# Reading a nanobody interface, edit by edit

The target is an FMN-binding domain-containing protein from Fusobacterium: MKKYLLVGMVVALSLLTACGKKDFSKMTFNDGEYQGHFDNDDKDHPSTADVVLTIQDGKIVACTAEFRDGKGNIKGDDYAKDAGEDKYMKAQIAVQGFSTYADKLVEVQDPNEVDAVSGATVSNKEFKEAVWNALEKAKK

The starting binder is a 116-residue nanobody: EVQLVESGGGLVQPGRSLTLSCAASGFSISGYSMGWYRQAPGKQRELVAAINDVPTIYADSVKGRFTISRDNAKNSIYLQMNSLRPEDTALYYCAAWQFGSPYDYWGQGTQVTVSS

The predicted pose of the binder on its target:
Amino acid sequence: MKKYLLVGMVVALSLLTACGKKDFSKMTFNDGEYQGHFDNDDKDHPSTADVVLTIQDGKIVACTAEFRDGKGNIKGDDYAKDAGEDKYMKAQIAVQGFSTYADKLVEVQDPNEVDAVSGATVSNKEFKEAVWNALEKAKK
Amino acid sequence: EVQLVESGGGLVQPGRSLTLSCAASGFSISGYSMGWYRQAPGKQRELVAAINDVPTIYADSVKGRFTISRDNAKNSIYLQMNSLRPEDTALYYCAAWQFGSPYDYWGQGTQVTVSS
Repeated sequence: MKKYLLVGMVVALSLLTACGKKDFSKMTFNDGEYQGHFDNDDKDHPSTADVVLTIQDGKIVACTAEFRDGKGNIKGDDYAKDAGEDKYMKAQIAVQGFSTYADKLVEVQDPNEVDAVSGATVSNKEFKEAVWNALEKAKK
Repeated sequence: EVQLVESGGGLVQPGRSLTLSCAASGFSISGYSMGWYRQAPGKQRELVAAINDVPTIYADSVKGRFTISRDNAKNSIYLQMNSLRPEDTALYYCAAWQFGSPYDYWGQGTQVTVSS
């Protein structure tokens, strides 16, 4: 009796986990433009990611992404330019890495398939969370 | 134990080429940004070249002469140094880092001397 209830709870938890783990293959989306946001509240290195998804015929046809530090500065071509050449070059190799995630999403569709670029693993997680935030708004 | 071990340094004449190698052990480089730094006597250490999976970045003083490359299967990075100049004389260090992490890994360095 108790073992079968645990199996039942595991199945129900698995269904909730599957929905929470975002099984892209079983989702359908309304067409439109959807914004997604994620706050990384890390005490030492807070940051944010924002995306805009364009959905046509149930598919992601465009994605833009913007990554910011805890002070709101955009992590773009000039990020960390005034922090000294070492920090600037380290920041820019990371920016080049995570700047690829938006186009990769359009290519692969499923956020689970957007693999992390070396040295941009934190931004990969932030990007995916922002995308799922947008997709939840689009979900039928 | 994490280690980065550089090799390939030496004394060369101006205009010649060298290839530096850096082998990592104790971790996989596939999760890291990698790069080459150099430090000449009395100078600050400077990042010369860096590589992620595909993107690379170079200091202006070496663009067109140096090429960084990465071989994840050998857990190594390389620096091809062409058209060497006396101002390239320095101790060259391999480094690994992740953006947003305070921890960098460093090698012990390999000396490159460019002299007539």

The site combines a helical stretch of the target, including D86, M89, K90, I93 and Q96, with its A116 to A120 loop and the adjoining T121 and V122. Target H45, K75 and Y79 contribute from other loops. Numbering runs sequentially along each chain, with no antibody scheme.

Every structure and outcome here is a computed prediction, untested in the laboratory. Each trial edits the best design so far, called the reference.

## Trial 1

What do G to P at position 31, T to Q at position 56 and W to L at position 97 do to binding?

Result: They weaken predicted binding. In the reference, binder W97 rests against target K90, while G31 and T56 only graze the site. The smaller leucine may cover that lysine less well, but the variant cannot be placed reliably, so the cause is uncertain.

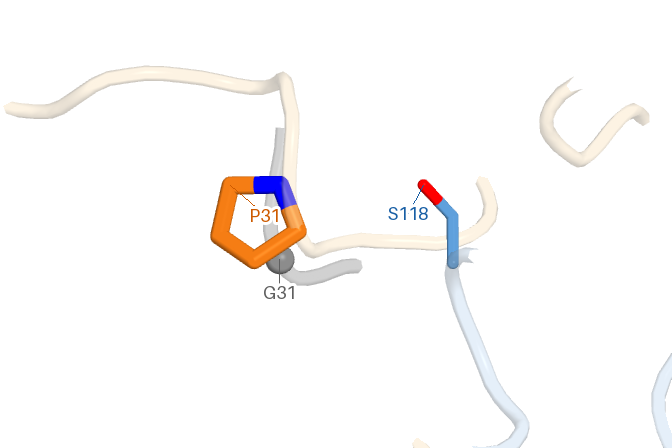
G to P at position 31 is shown near target S118, with the old side chain gray, the new one orange and the target blue. Throughout, dashed lines are the polar contacts of just the one model drawn; only those that persist from model to model count as bonds in the text.

## Trial 2

Is the variant with D to M at position 53 and G to T at position 100 a stronger binder than the reference?

Result: No, it is predicted to be weaker. Binder D53 hydrogen-bonds to the backbone and side chain of target S118, and the binder's G100 backbone bonds to target H45. Methionine cannot reproduce aspartate's polar bonds, a plausible cost, although no dependable pose emerges to confirm it.

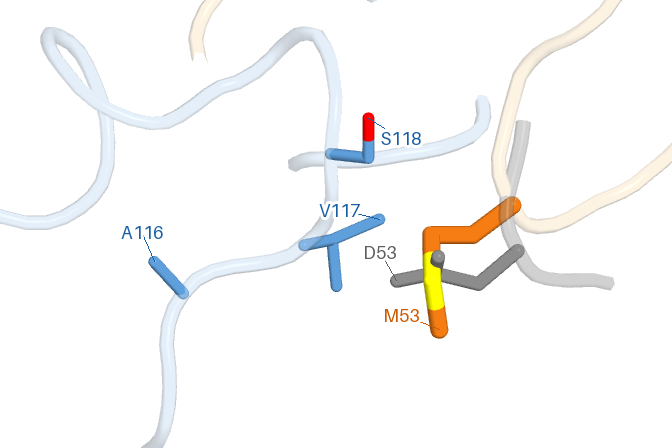
D to M at position 53 is shown with target A116, V117 and S118.

## Trial 3

Would you expect Y to P at position 32 and I to M at position 57 to help this binder engage the target?

Result: Yes, they are predicted to help, and both enter the reference. Binder M57 keeps isoleucine's packing against target M89 and I93 and also reaches Q92. Binder position 32 still only skims the target loop. In the binder's framework, L47 takes over from Y37 in contacting target D86 and K90. Neither edit can be credited alone.

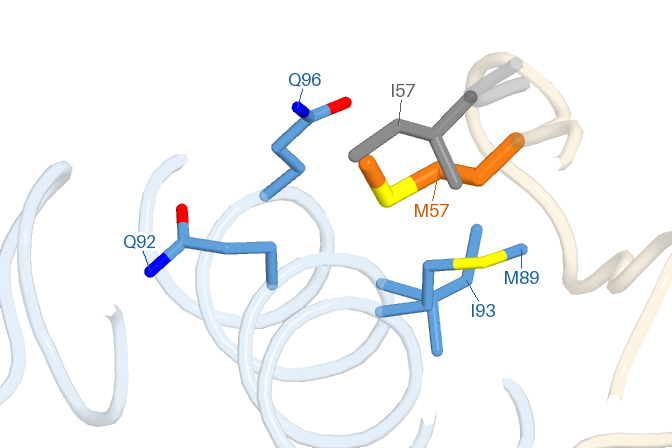
I to M at position 57 is shown with target M89, Q92, I93 and Q96.

## Trial 4

Do G to E at position 31, Q to I at position 98 and Y to V at position 103 weaken binding?

Result: Yes, predicted binding falls sharply. In the reference, binder G31 shares a backbone hydrogen bond with target G119, while binder Q98 and Y103 lie against target G119 and Y4, respectively. Branched, nonpolar replacements may suit the binder's CDR3 loop poorly, but without a trustworthy pose the blame cannot be assigned.

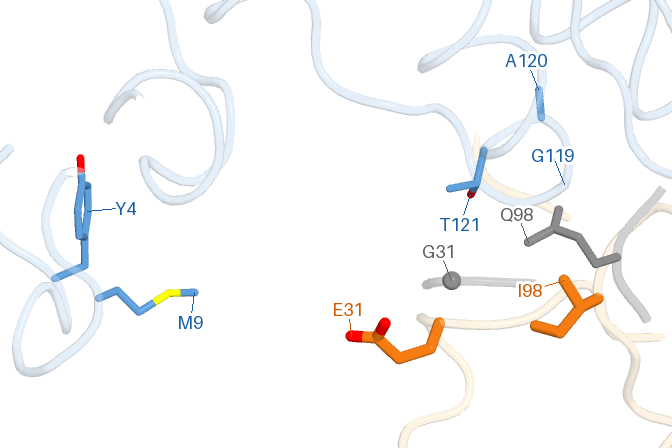
G to E at position 31 and Q to I at position 98 are shown with target G119, A120 and T121.

## Trial 5

What does P to A at position 55 do to binding?

Result: It greatly strengthens predicted binding and is carried forward. Proline only brushes target I93 and Q96, whereas alanine settles against Q96. The backbone of binder D53 gains a hydrogen bond to target S118, as binder S30 and N52 lose theirs. Removing proline's rigid ring probably lets the CDR2 loop seat better.

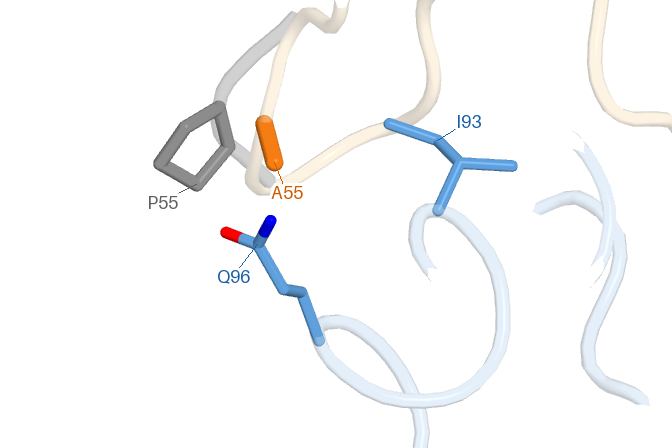
P to A at position 55 is shown with target I93 and Q96.

## Trial 6

Does the variant with G to T at position 31, A to P at position 55 and M to I at position 57 bind more strongly than the reference?

Result: No, it is computed to be far weaker. Binder T31 keeps the backbone bond to target G119, but I57 no longer reaches target Q92. With proline back, the bonds around target S118 revert to their earlier pattern, and binder V54 leaves target V117. This mirrors trial 5 and points to proline, even though it now contacts both target I93 and Q96.

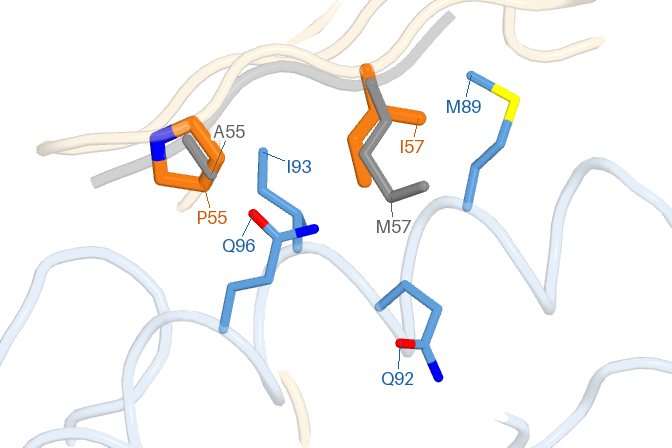
M to I at position 57 and A to P at position 55 are shown with target M89, Q92, I93 and Q96.

## Trial 7

Would you expect S to R at position 33, A to P at position 50 and Y to F at position 58 to aid engagement?

Result: No, they are expected to hinder it severely. All three original residues touch the target only lightly, and the variant has no reliable placement, so contacts offer little explanation. Arginine might crowd the interface, or proline might distort the strand leading into CDR2.

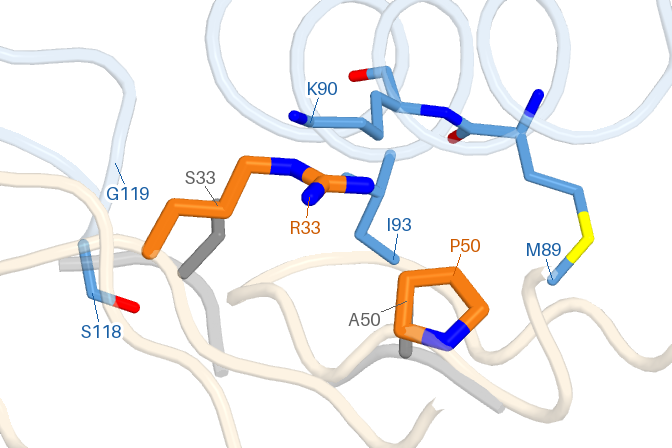
S to R at position 33 and A to P at position 50 are overlaid on the reference pose, with target M89, K90, I93, S118 and G119.

## Trial 8

Do G to E at position 31, P to Y at position 32 and S to L at position 101 weaken binding?

Result: No, they strengthen modelled binding, and all three join the reference. Binder L101 meets target V122, where serine had no lasting contact, and binder Q98 gains packing against target T121. E31 preserves the backbone bond to target G119, and the restored Y32 stays peripheral. The new hydrophobic contact is a likely contributor, though it is not tested alone.

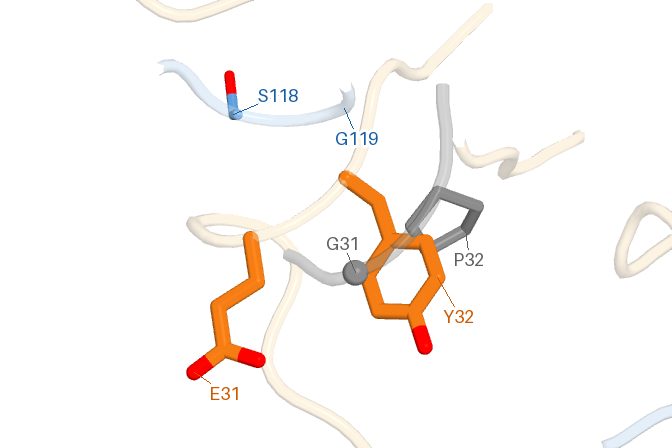
G to E at position 31 and P to Y at position 32 are shown with target S118 and G119.

## Trial 9

What does A to T at position 59 do to binding?

Result: Nothing notable; predicted binding holds steady, and the reference keeps alanine. Either residue merely grazes target E85 and M89. Binder E46 and D60 no longer sit near the like-charged target E85, but D60 also loses its backbone bond there, so the effects may cancel.

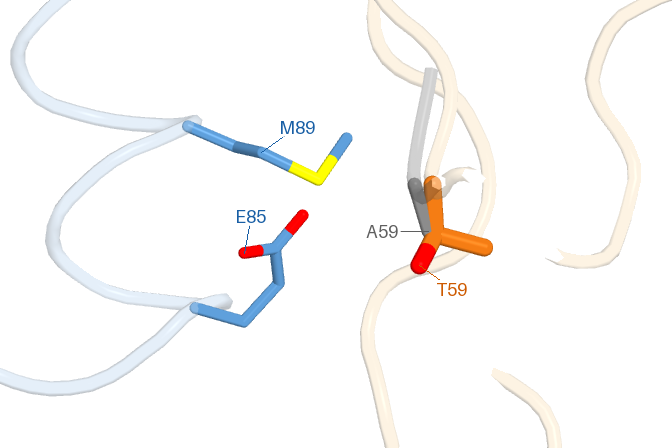
A to T at position 59 is shown with target E85 and M89.

## Trial 10

Is the variant with I to F at position 51, D to E at position 53 and F to M at position 99 a stronger binder?

Result: No, it is predicted to be much weaker. Binder F99 nestles among target K75, A91, A94 and F98; methionine retains only the alanines from that group. Binder E53 keeps the side-chain bonds to target S118 but loses the one from its own backbone, while position 51 remains marginal. Packing against target T121 and V122 also disappears. Both the aromatic ring and the shorter acid may matter.

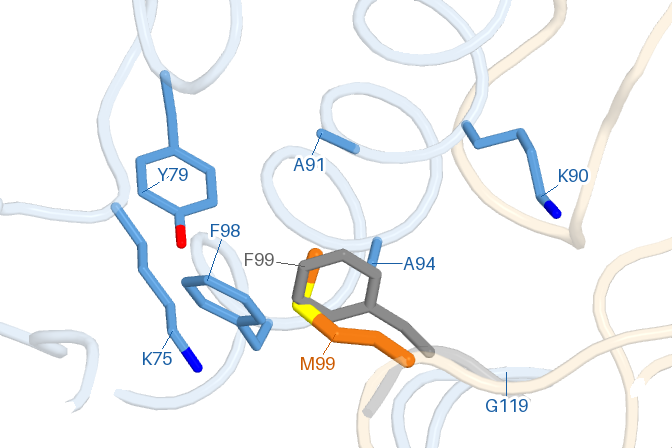
F to M at position 99 is shown with target K75, A91, A94, F98 and G119.

## Trial 11

Would you expect S to D at position 33 and Y to W at position 103 to help the binder?

Result: No, they hinder predicted engagement. Binder D33 presses against target I93, which serine hardly reaches, and position 103 has no stable contact either way. Binder F99 and P102 gain packing, but Q98 loses packing and a hydrogen bond at target T121. Placing a charge against a hydrophobic side chain may add to that cost.

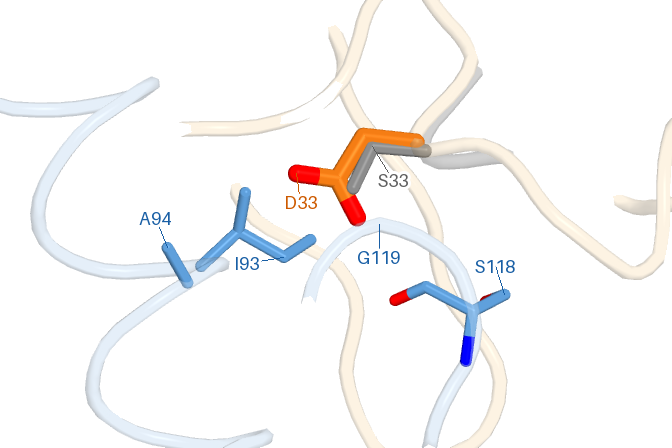
S to D at position 33 is shown with target I93, A94, S118 and G119.

## Trial 12

Does Y to F at position 105 weaken binding?

Result: No, computed binding looks unaffected, and the reference stands. Neither ring holds a persistent contact with the target, which probably explains why the hydroxyl is dispensable.

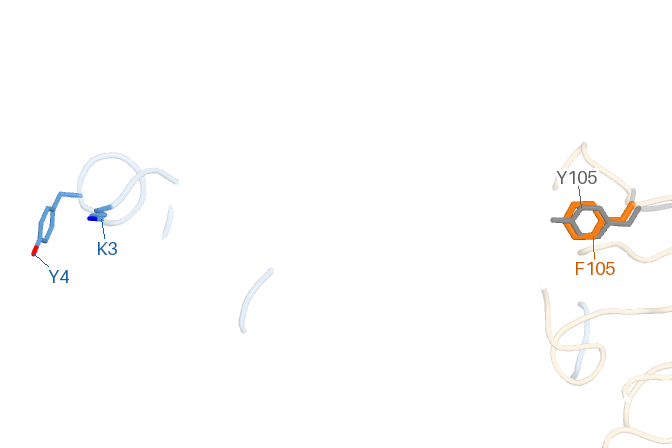
Y to F at position 105 is shown with target K3 and Y4.

## Trial 13

What do N to L at position 52, D to H at position 53 and A to Y at position 59 do to binding?

Result: They greatly weaken predicted binding. Binder N52 hydrogen-bonds to the backbone of target I93, D53 grips target S118, and A59 lies at the margin. The variant yields no credible pose. Leucine's side chain cannot hydrogen-bond and histidine is bulkier than aspartate, so disruption of these polar anchors is a reasonable guess.

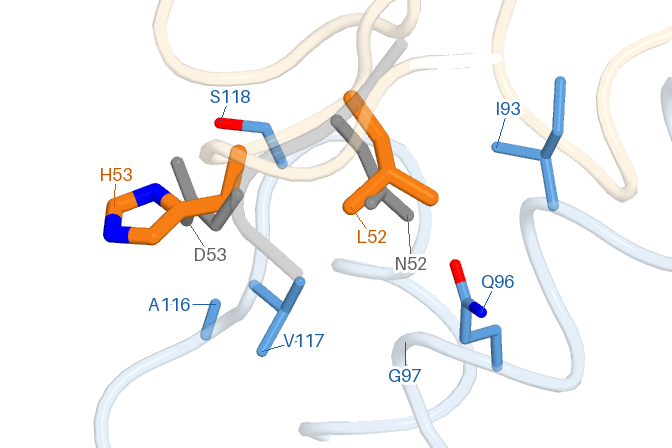
N to L at position 52 and D to H at position 53 are shown with target I93, Q96, V117 and S118.

## Trial 14

Is the variant with I to V at position 29, M to L at position 57 and Y to D at position 103 a stronger binder?

Result: No, it is modelled as roughly equivalent and is not kept. Binder L57 covers target M89, Q92 and I93 as methionine does. V29 just reaches target S118, and position 103 still has no steady partner. Binder L47 loses packing against target K90, while binder E46 moves clear of target E85.

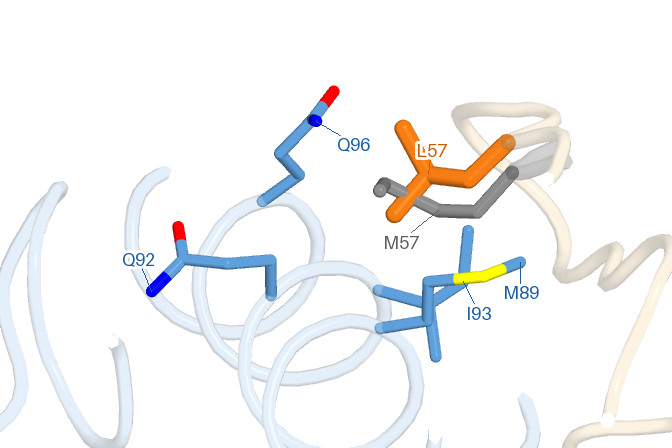
M to L at position 57 is shown with target M89, Q92, I93 and Q96.

## Trial 15

Would you expect I to E at position 51, G to Y at position 100 and Y to Q at position 103 to improve engagement?

Result: No, they are predicted to hinder it. Unlike glycine, binder Y100 lies against target H45 and V122, and its backbone bonds to H45. Contacts at binder positions 51 and 103 change little. However, binder D53 loses packing against target V117 and its backbone bond to S118. Those losses may outweigh the gains, or glutamate may unsettle a position usually buried in the nanobody fold.

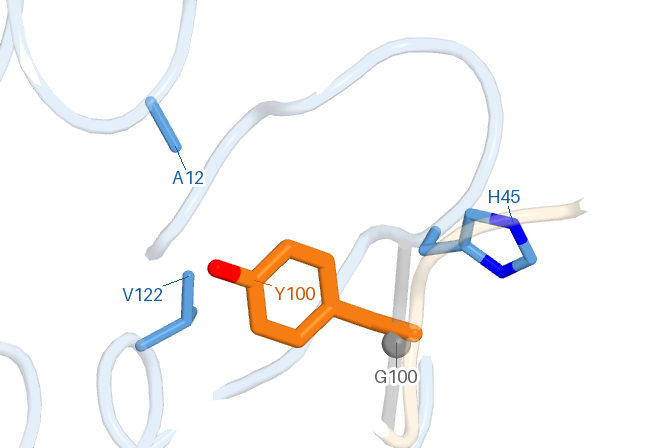
G to Y at position 100 is shown with target A12, H45 and V122.

## Trial 16

Does M to V at position 57 weaken binding?

Result: No, predicted binding is about the same, and methionine stays. Valine keeps target M89 and I93 but gives up Q92, while nearby binder residues gain and lose packing. Reaching target Q92 therefore seems optional.

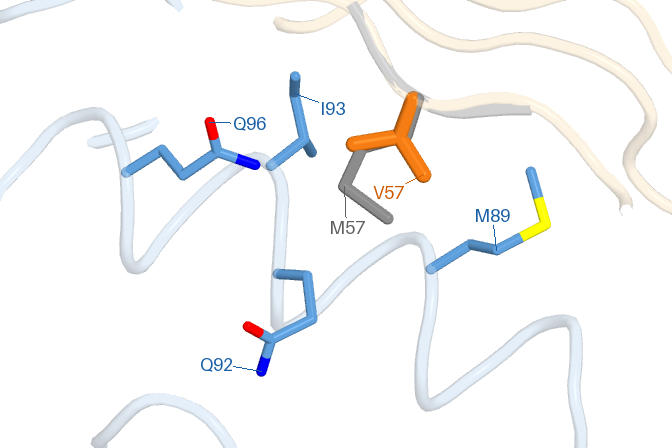
M to V at position 57 is shown with target M89, Q92, I93 and Q96.

## The final design

The best design is the one from trial 8: EVQLVESGGGLVQPGRSLTLSCAASGFSISEYSMGWYRQAPGKQRELVAAINDVATMYADSVKGRFTISRDNAKNSIYLQMNSLRPEDTALYYCAAWQFGLPYDYWGQGTQVTVSS

It carries G to E at position 31, P to A at position 55, I to M at position 57 and S to L at position 101. Its interface is modelled with confidence, and its predicted binding is far better than the starting design's.

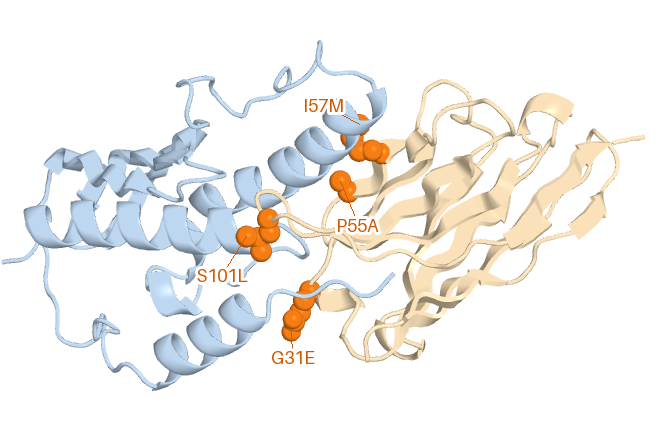
The final complex shows the target in pale blue and the binder in pale orange, with side chains that differ from the start as orange spheres.

## What this target wants

In CDR2, the predictions favor short polar residues, N52 and D53, bonding to the target's I93 backbone and S118. They favor alanine at binder position 55, the only gain traced to a single edit. Binder position 57 accepts several hydrophobic side chains against target M89 and I93, with methionine, leucine and valine faring similarly.

In CDR3, the favored design places aromatic F99 against target A91, A94 and F98, polar Q98 at target T121, and hydrophobic L101 on target V122. Binder W97 covers target K90, which forms a salt bridge with binder D104, and framework L47 adds packing along the same helix. Binder position 31 bonds to target G119 through its backbone, whether it holds glycine, threonine or glutamate.

The predictions argue most clearly against proline at binder position 55. Combined edits also suggest avoiding proline at 31 or 50, charges at 33 or 51, and replacements for N52, D53 or W97 through G100. Extra contacts seem to offer little when they disturb the hold on target S118 or T121.